Side-chain edits in a minibinder against a Tuber HIT-like protein

The target is a HIT-like protein from Tuber: MLHPLEAFKDEEFLERVRTDAEELKGLVARELRRKICGGGAAASGEGVNWGAEVRVGVHAGPSMNHLHVHVISREGFSDRVKKRVHYNSFNTAFFVPLDELPLRTDDPRWEHHERARLLKMDYTCWRCGRGFKNSFAGIKQHVAEEFVEWKKALVEAGGGGDGRATSSFDASSSSG

The starting binder is: QKSIRIHLILDYVPNKDGKEKLEIEVVIPTKNKDDPVYVPLYSPGGKERIEELLRNQSDSLYF

Predicted complex (target, then binder):
């Protein structure tokens, strides 16, 4: 069985995937801005690096007939997440960001037992790192609260009329 | 309140010839998890179609 991460040892393929993923990242980032800041004000959220709120990566799953690259907003939890494997597949190192590819040959995530360990990990909040042990109800409630705070922070960063270069400082190029 | 998970998937299908470009489709989850929409990323109007589908996407997750 081929490990899905083997494909990314091909640097030319990886660069092509990065290019394609960047296209999708732009689409997700724009829609995220609209959903968080939108309501009609096209200028809302202008100072935020929305791309930084979009995760791009792969699952370390072993049985891929297709190679799937996920491009997903960062809020970390949804009503469709109903059990540990759902949460942990996106919110532990089981989700491998494209930026970490190609993996080092000694990376533990090449091993099946490490993948199983990651999927069974105690719950940890994707945003603040707080642990919830085995309490799905606890992590679900907490992440819902973190979602509210995450949205609030983005609205404030993008729409407060501060008019300054953002903390995203992806280039400080907009420092005015 | 409800999450607003936005999720797109790049789907690469290896070509049996091995030397041709991979076909690149975007998988857009829908309310009907058994019937996601597939849009070729670089098709004419493909990005507009994806954006339209995203505007109508509610919290969806594709594992």
């Amino acid at each position: 069985m081929l490990h899905p991460l083997e494909a990314f040892k091909d640097e030319e393929f990886l660069e092509r995937v990065r290019t394609d993923a960047e296209e999708l990242k732009g689409l997700v980032a724009r829609e995220l801005r609209r959903k968080i800041c939108g309501g009609g004000a096209a200028a809302s959220g202008e100072g935020v690096n929305w791309g930084a709120e979009v995760r791009v990566g792969v699952h370390a799953g072993p049985s891929m007939n297709h190679l799937h690259v996920h491009v997903i907003s960062r809020e970390g939890f949804s009503d469709r997440v109903k059990k540990r494997v759902h949460y942990n597949s996106f919110n532990t190192a089981f989700f491998v960001p494209l930026d970490e590819l190609p993996l080092r040959t000694d990376d533990p995530r090449w091993e099946h037992h490490e993948r199983a360990r990651l999927l069974k990990m105690d719950y940890t909040c994707w945003r603040c790192g707080r642990g919830f042990k085995n309490s799905f109800a606890g992590i679900k409630q907490h992440v819902a609260e973190e979602f509210v705070e995450w949205k609030k922070a983005l609205v404030e960063a993008g729409g407060g009329g501060d008019g300054r270069a953002t903390s995203s400082f992806d280039a400080s190029s907009s420092s005015g | 309140q409800k999450s607003i998970r936005i999720h797109l998937i790049l789907d690469y299908v290896p070509n049996k010839d091995g030397k041709e470009k991979l076909e690149i489709e975007v998988v857009i989850p829908t309310k009907n998890k058994d019937d996601p929409v597939y849009v070729p990323l670089y098709s004419p109007g493909g990005k507009e179609r994806i954006e339209e589908l995203l505007r109508n996407q509610s919290d969806s997750l594709y594992f």

The structures, and every call on whether binding rises, falls or holds, are computed rather than measured.

The first mutant is L61I, at a binder loop leucine that rests against target F90. Adding it should make no difference to predicted binding. The isoleucine meets target R80 instead, so one contact probably just replaces another. The starting design remains the parent.

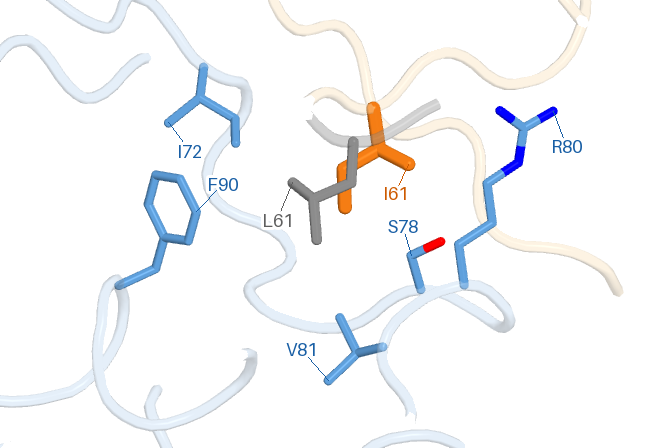
L61I near target R80 and F90, with the old side chain gray, the new one orange and target residues blue. Throughout, dashed lines are the polar contacts of just the one model drawn; some don't hold up in repeat predictions, and the text doesn't count them.

L8M and Y12P come together in the binder's first strand. L8 touches target L24 and V28 and pairs backbones with V71, while Y12 touches target F13, V17 and V69, hydrogen-bonds to D20 and pairs with L67. The edits are predicted to make a far looser binder than the parent. The pose shifts, M8 moves over to target V69, and P12 has no stable contact. Proline lacks the backbone NH used in strand pairing, though this mutant can't apportion blame.

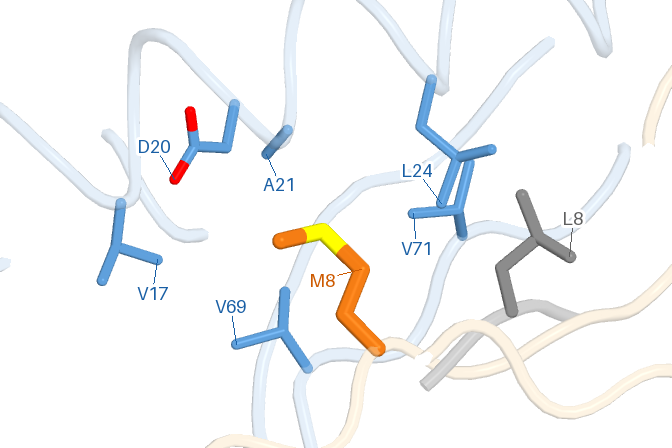
L8M, old binder overlaid on the new pose, near target D20, A21, L24 and V69.

Y12M replaces that same tyrosine, with its ring against target F13 and its hydrogen bond to D20. Taken alone, it is expected to bind much less tightly than the parent. The pose again shifts and M12 loses hold of the target. Methionine can pair as a strand, so the missing ring and hydroxyl may explain both losses at this position.

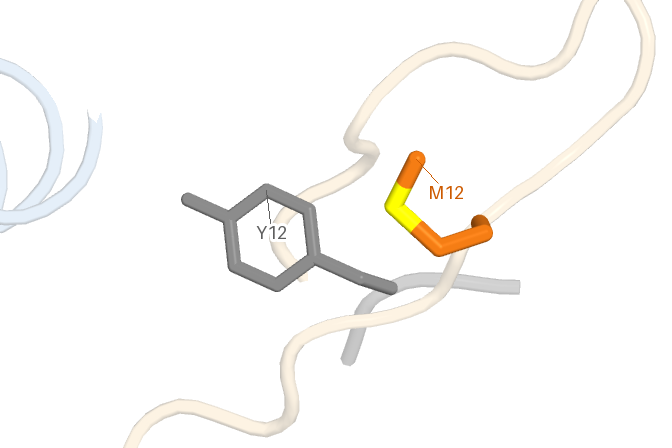
Y12M, old binder overlaid on the new pose, with no target residue close enough to draw.

S3P changes a binder loop serine that only grazes target E75, F77, S78, D79 and F147. It is worth a look, because it is predicted to improve binding. P3 settles against target F77, S78 and D79, plausibly because its ring stiffens the loop while offering a compact surface. This mutant becomes the parent.

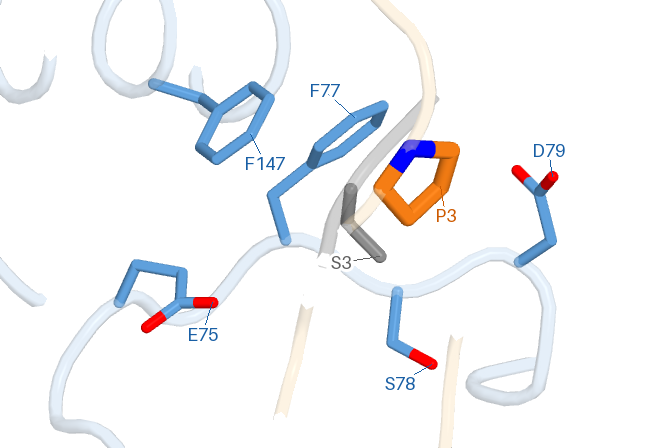
S3P beside target F77, S78 and D79.

H7L and L8M alter neighbouring strand residues. Binder H7 hydrogen-bonds to target H70 and touches I72 and F90, while L8 lies against target L24 and V28. With both edits, the binder is expected to bind less readily. L7 keeps only target I72, and M8 loses V28. Either the lost hydrogen bond or the thinner hydrophobic contact could be responsible.

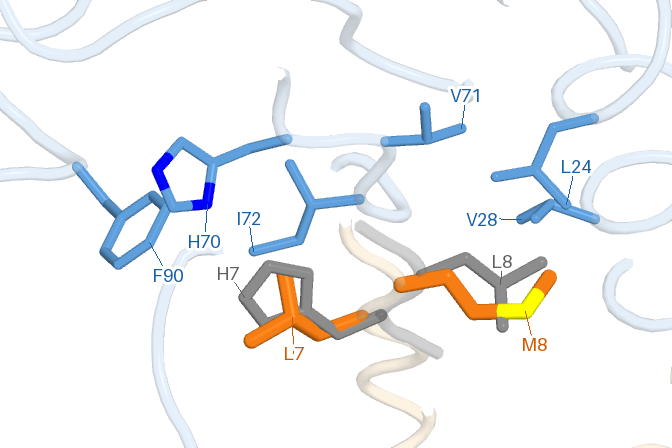
H7L and L8M among target L24, V28, H70, I72 and F90.

I6A trims a strand residue that sits against target V28, E31, L32 and K35 and pairs with S73. Swapping it in is predicted to leave a roughly equally good binder. The strand slides by two residues: A6 takes L8's former place at target L24 and V71, and binder I4 reaches target V28. That substitution of one isoleucine for another probably cushions the loss. The parent stays.

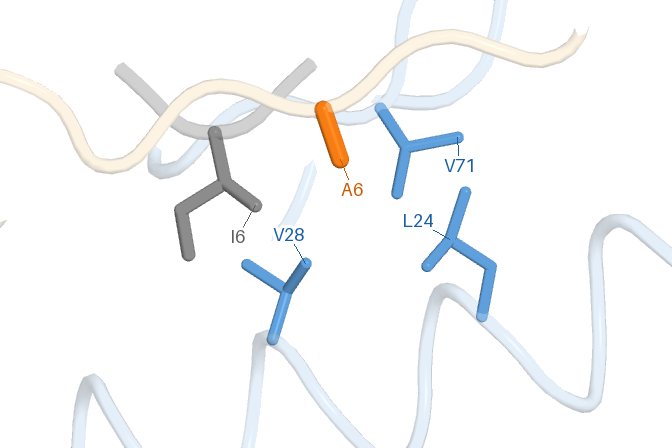
I6A, old binder overlaid on the new pose, near target L24, V28 and V71.

P3V replaces the proline lying against target F77, S78 and D79. Adding it should make predicted binding weaker. V3 retains only target S78. Since serine also does worse here, proline's shape and rigidity seem to matter more than hydrophobicity.

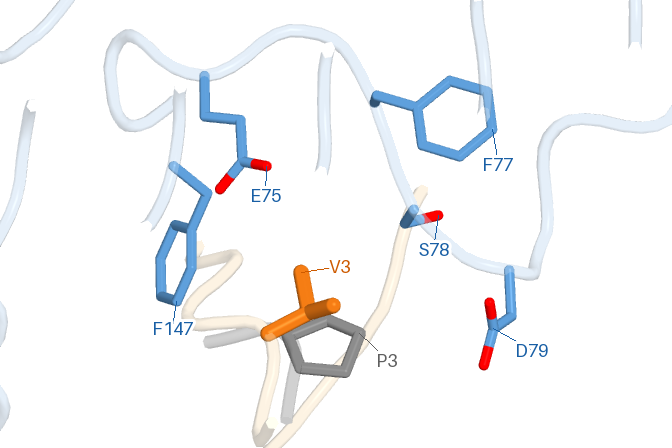
P3V near target F77, S78 and D79.

I6A with L8M changes both strand residues that touch target V28, which also reach L32 and L24 respectively. As modelled, the pair makes a looser binder than the parent. The strand slides again, placing A6 at target L24 and M8 against D20, A21, L24 and V69. Because I6A alone is neutral, the methionine appears to be the cost.

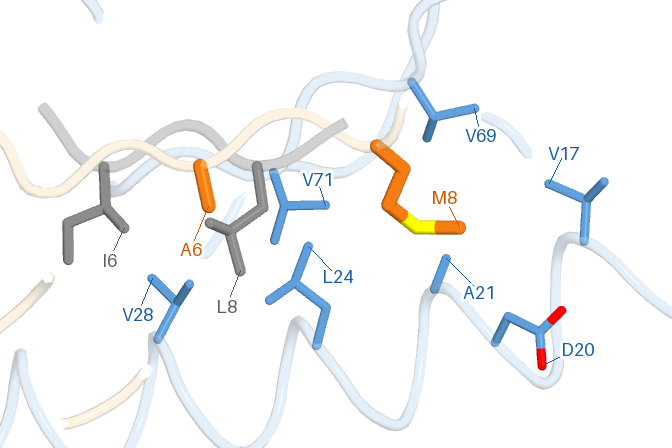
I6A and L8M, old binder overlaid on the new pose, near target A21, L24, V69 and V71.

I4W enlarges a binder loop residue touching target K35, I36 and F147. On its own, it is predicted to bind less tightly than the parent. W4 keeps those neighbours and adds target L32 and K151, but binder L54 loses its backbone hydrogen bond to target K35. The bulky ring may disturb the surrounding fit.

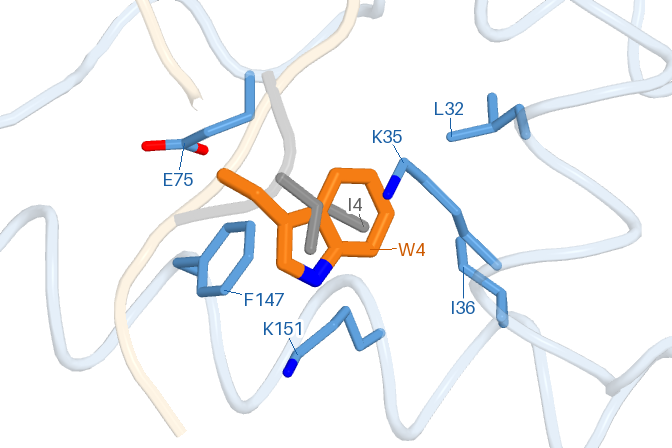
I4W among target L32, K35, I36, F147 and K151.

R5Y changes a strand arginine that touches target I72, E75 and S78, hydrogen-bonds to the E75 backbone and sits near the like-charged target R55. Here the prediction is that binding hardly moves. In a shifted pose, Y5 touches target I72 and hydrogen-bonds to H70, while binder P3 leaves its loop contacts. Gains and losses probably cancel, and the parent is kept.

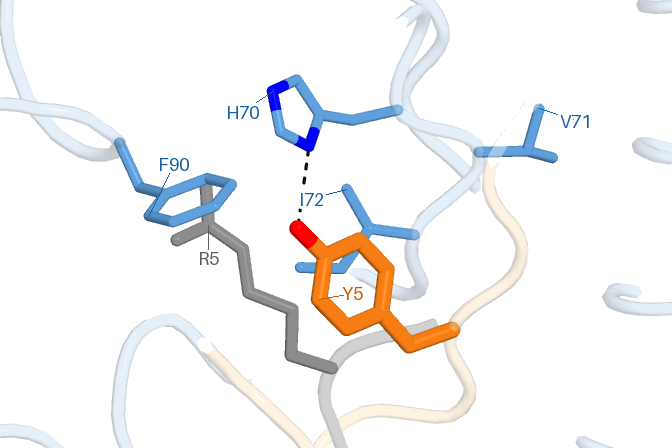
R5Y, old binder overlaid on the new pose, beside target H70 and I72.

Y62N replaces a binder loop tyrosine that just brushes target H68, H70 and F90. With this edit, the binder is expected to bind less readily. N62 makes no lasting contact, and binder P3 and I4 lose target D79 and I36 respectively. The local contacts are too faint to explain the result.

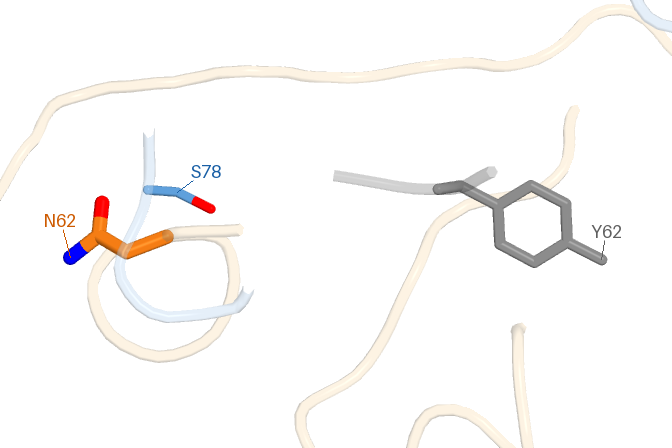
Y62N near target S78.

K2H and I9K arrive together. Binder K2, in a loop, skims target F77 and F147, while I9, in the strand, lies against target H68 and H70. Swapping them in is expected to leave a stronger binder. Neither new residue touches much, but the strand slides by two: binder I4 now pairs with target S73, I6 with V71, L8 with V69 and L10 with L67. Lysine may favor this register by moving to a more exposed spot, though neither edit is tested alone. This mutant becomes the parent.

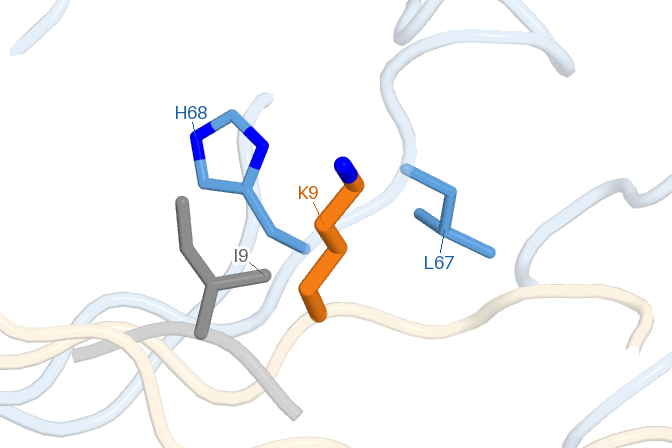
I9K, old binder overlaid on the new pose, near target L67 and H68.

L10Y changes the leucine that now touches target F8, F13 and L67. Adding it should make computed binding weaker. Y10 reaches target V17 and V69 and hydrogen-bonds to D20, much as Y12 once did, but it gives up F8, and binder I24 loses target F13 and R16. The larger ring may be crowding out its neighbour.

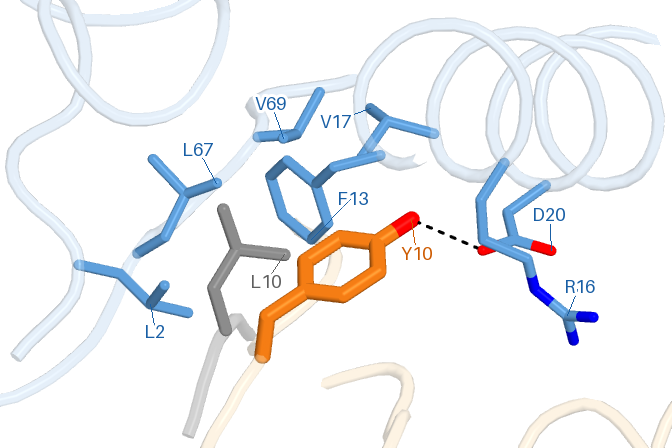
L10Y among target F13, V17, D20, L67 and V69.

L8M now comes by itself, with L8 nestled against target D20, A21, L24 and V69. It is predicted to make a looser binder than the parent. M8 keeps all those partners, although binder K31 and D59 lose backbone hydrogen bonds to target R80. Branched leucine may fill the site better than flexible methionine, consistent with every earlier mutant carrying this edit.

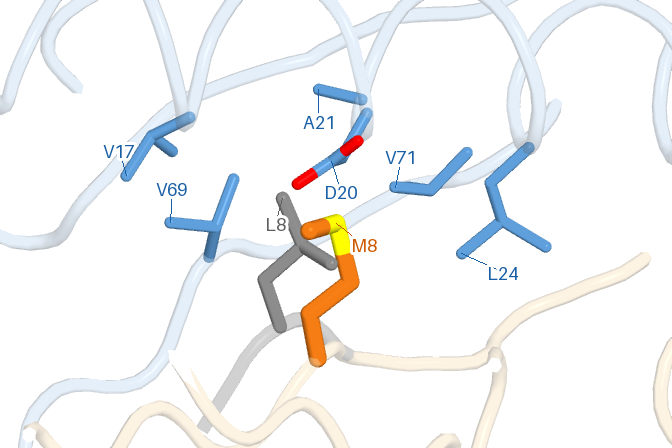
L8M against target D20, A21, L24 and V69.

H7Y and L8S change the binder histidine touching target H68 and H70 and the leucine beside target A21, L24 and V69. Taken together, they give a mutant predicted to bind less tightly than the parent. The strand slips back toward its starting register, with Y7 at target I72 and S78, hydrogen-bonded to the F77 backbone, and S8 at L24 and V71. Losing leucine's hydrophobic bulk is a plausible cause, but the edits aren't separated.

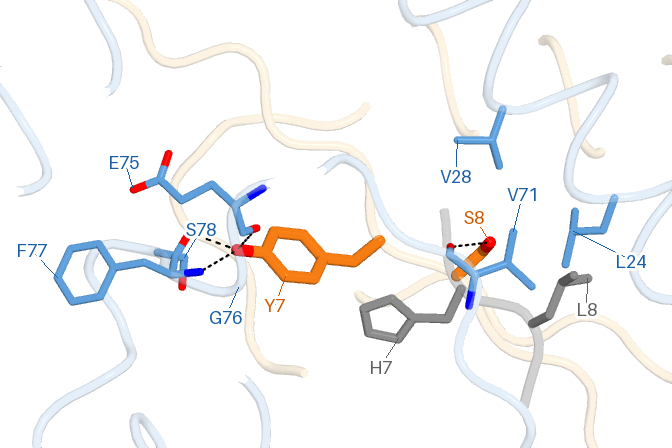
H7Y and L8S, old binder overlaid on the new pose, near target L24, V71, F77 and S78.

L8N puts an amide in place of the leucine contacting target D20, A21, L24 and V69. It is worth a look, because it is predicted to impair binding severely. The strand again slips back, leaving N8 against target L24 and paired with V71. Asparagine is close to leucine in size, so burying its polar group on this greasy surface is the likely problem.

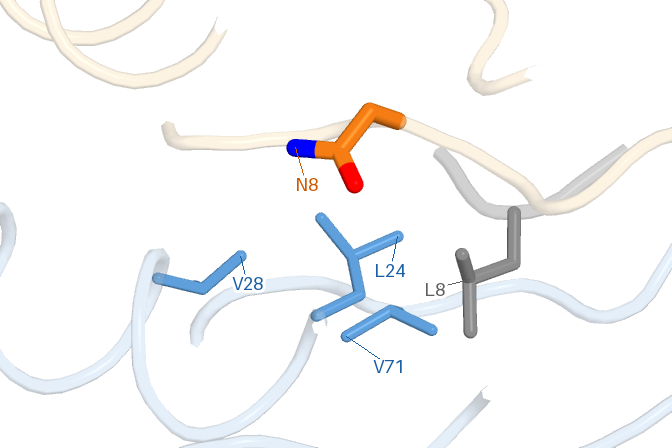
L8N, old binder overlaid on the new pose, near target L24, V28 and V71.

The best design overall carries K2H, S3P and I9K, and is predicted to bind better than the start, with a confidently modelled interface: QHPIRIHLKLDYVPNKDGKEKLEIEVVIPTKNKDDPVYVPLYSPGGKERIEELLRNQSDSLYF

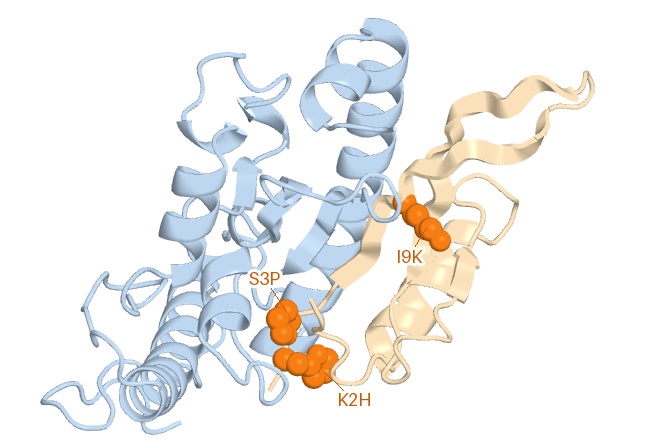
The final complex, target pale blue and binder pale orange, with side chains that differ from the start as orange spheres.

The predictions favor a binder strand that pairs with target L67, V69, V71 and S73 while presenting branched hydrophobic side chains: I4 toward target V28 and L32, I6 toward L24 and V28, L8 toward A21 and V69, and L10 toward F8 and F13. They also favor proline at binder position 3, and H2 with K9 as a pair. Around this core, untested by edits, the binder's helix covers target L27, binder K47, E51 and D59 form salt bridges with target E23, R30 and R80, and binder F63 meets target H86 and F90.

The predictions argue against methionine or polar residues at binder position 8 and tyrosine at 10. In the starting register, they also disfavor tryptophan at 4, methionine or proline at 12, and asparagine at 62. Extra contacts are no guarantee of better predicted binding, and because this strand can slide, check its register after every edit.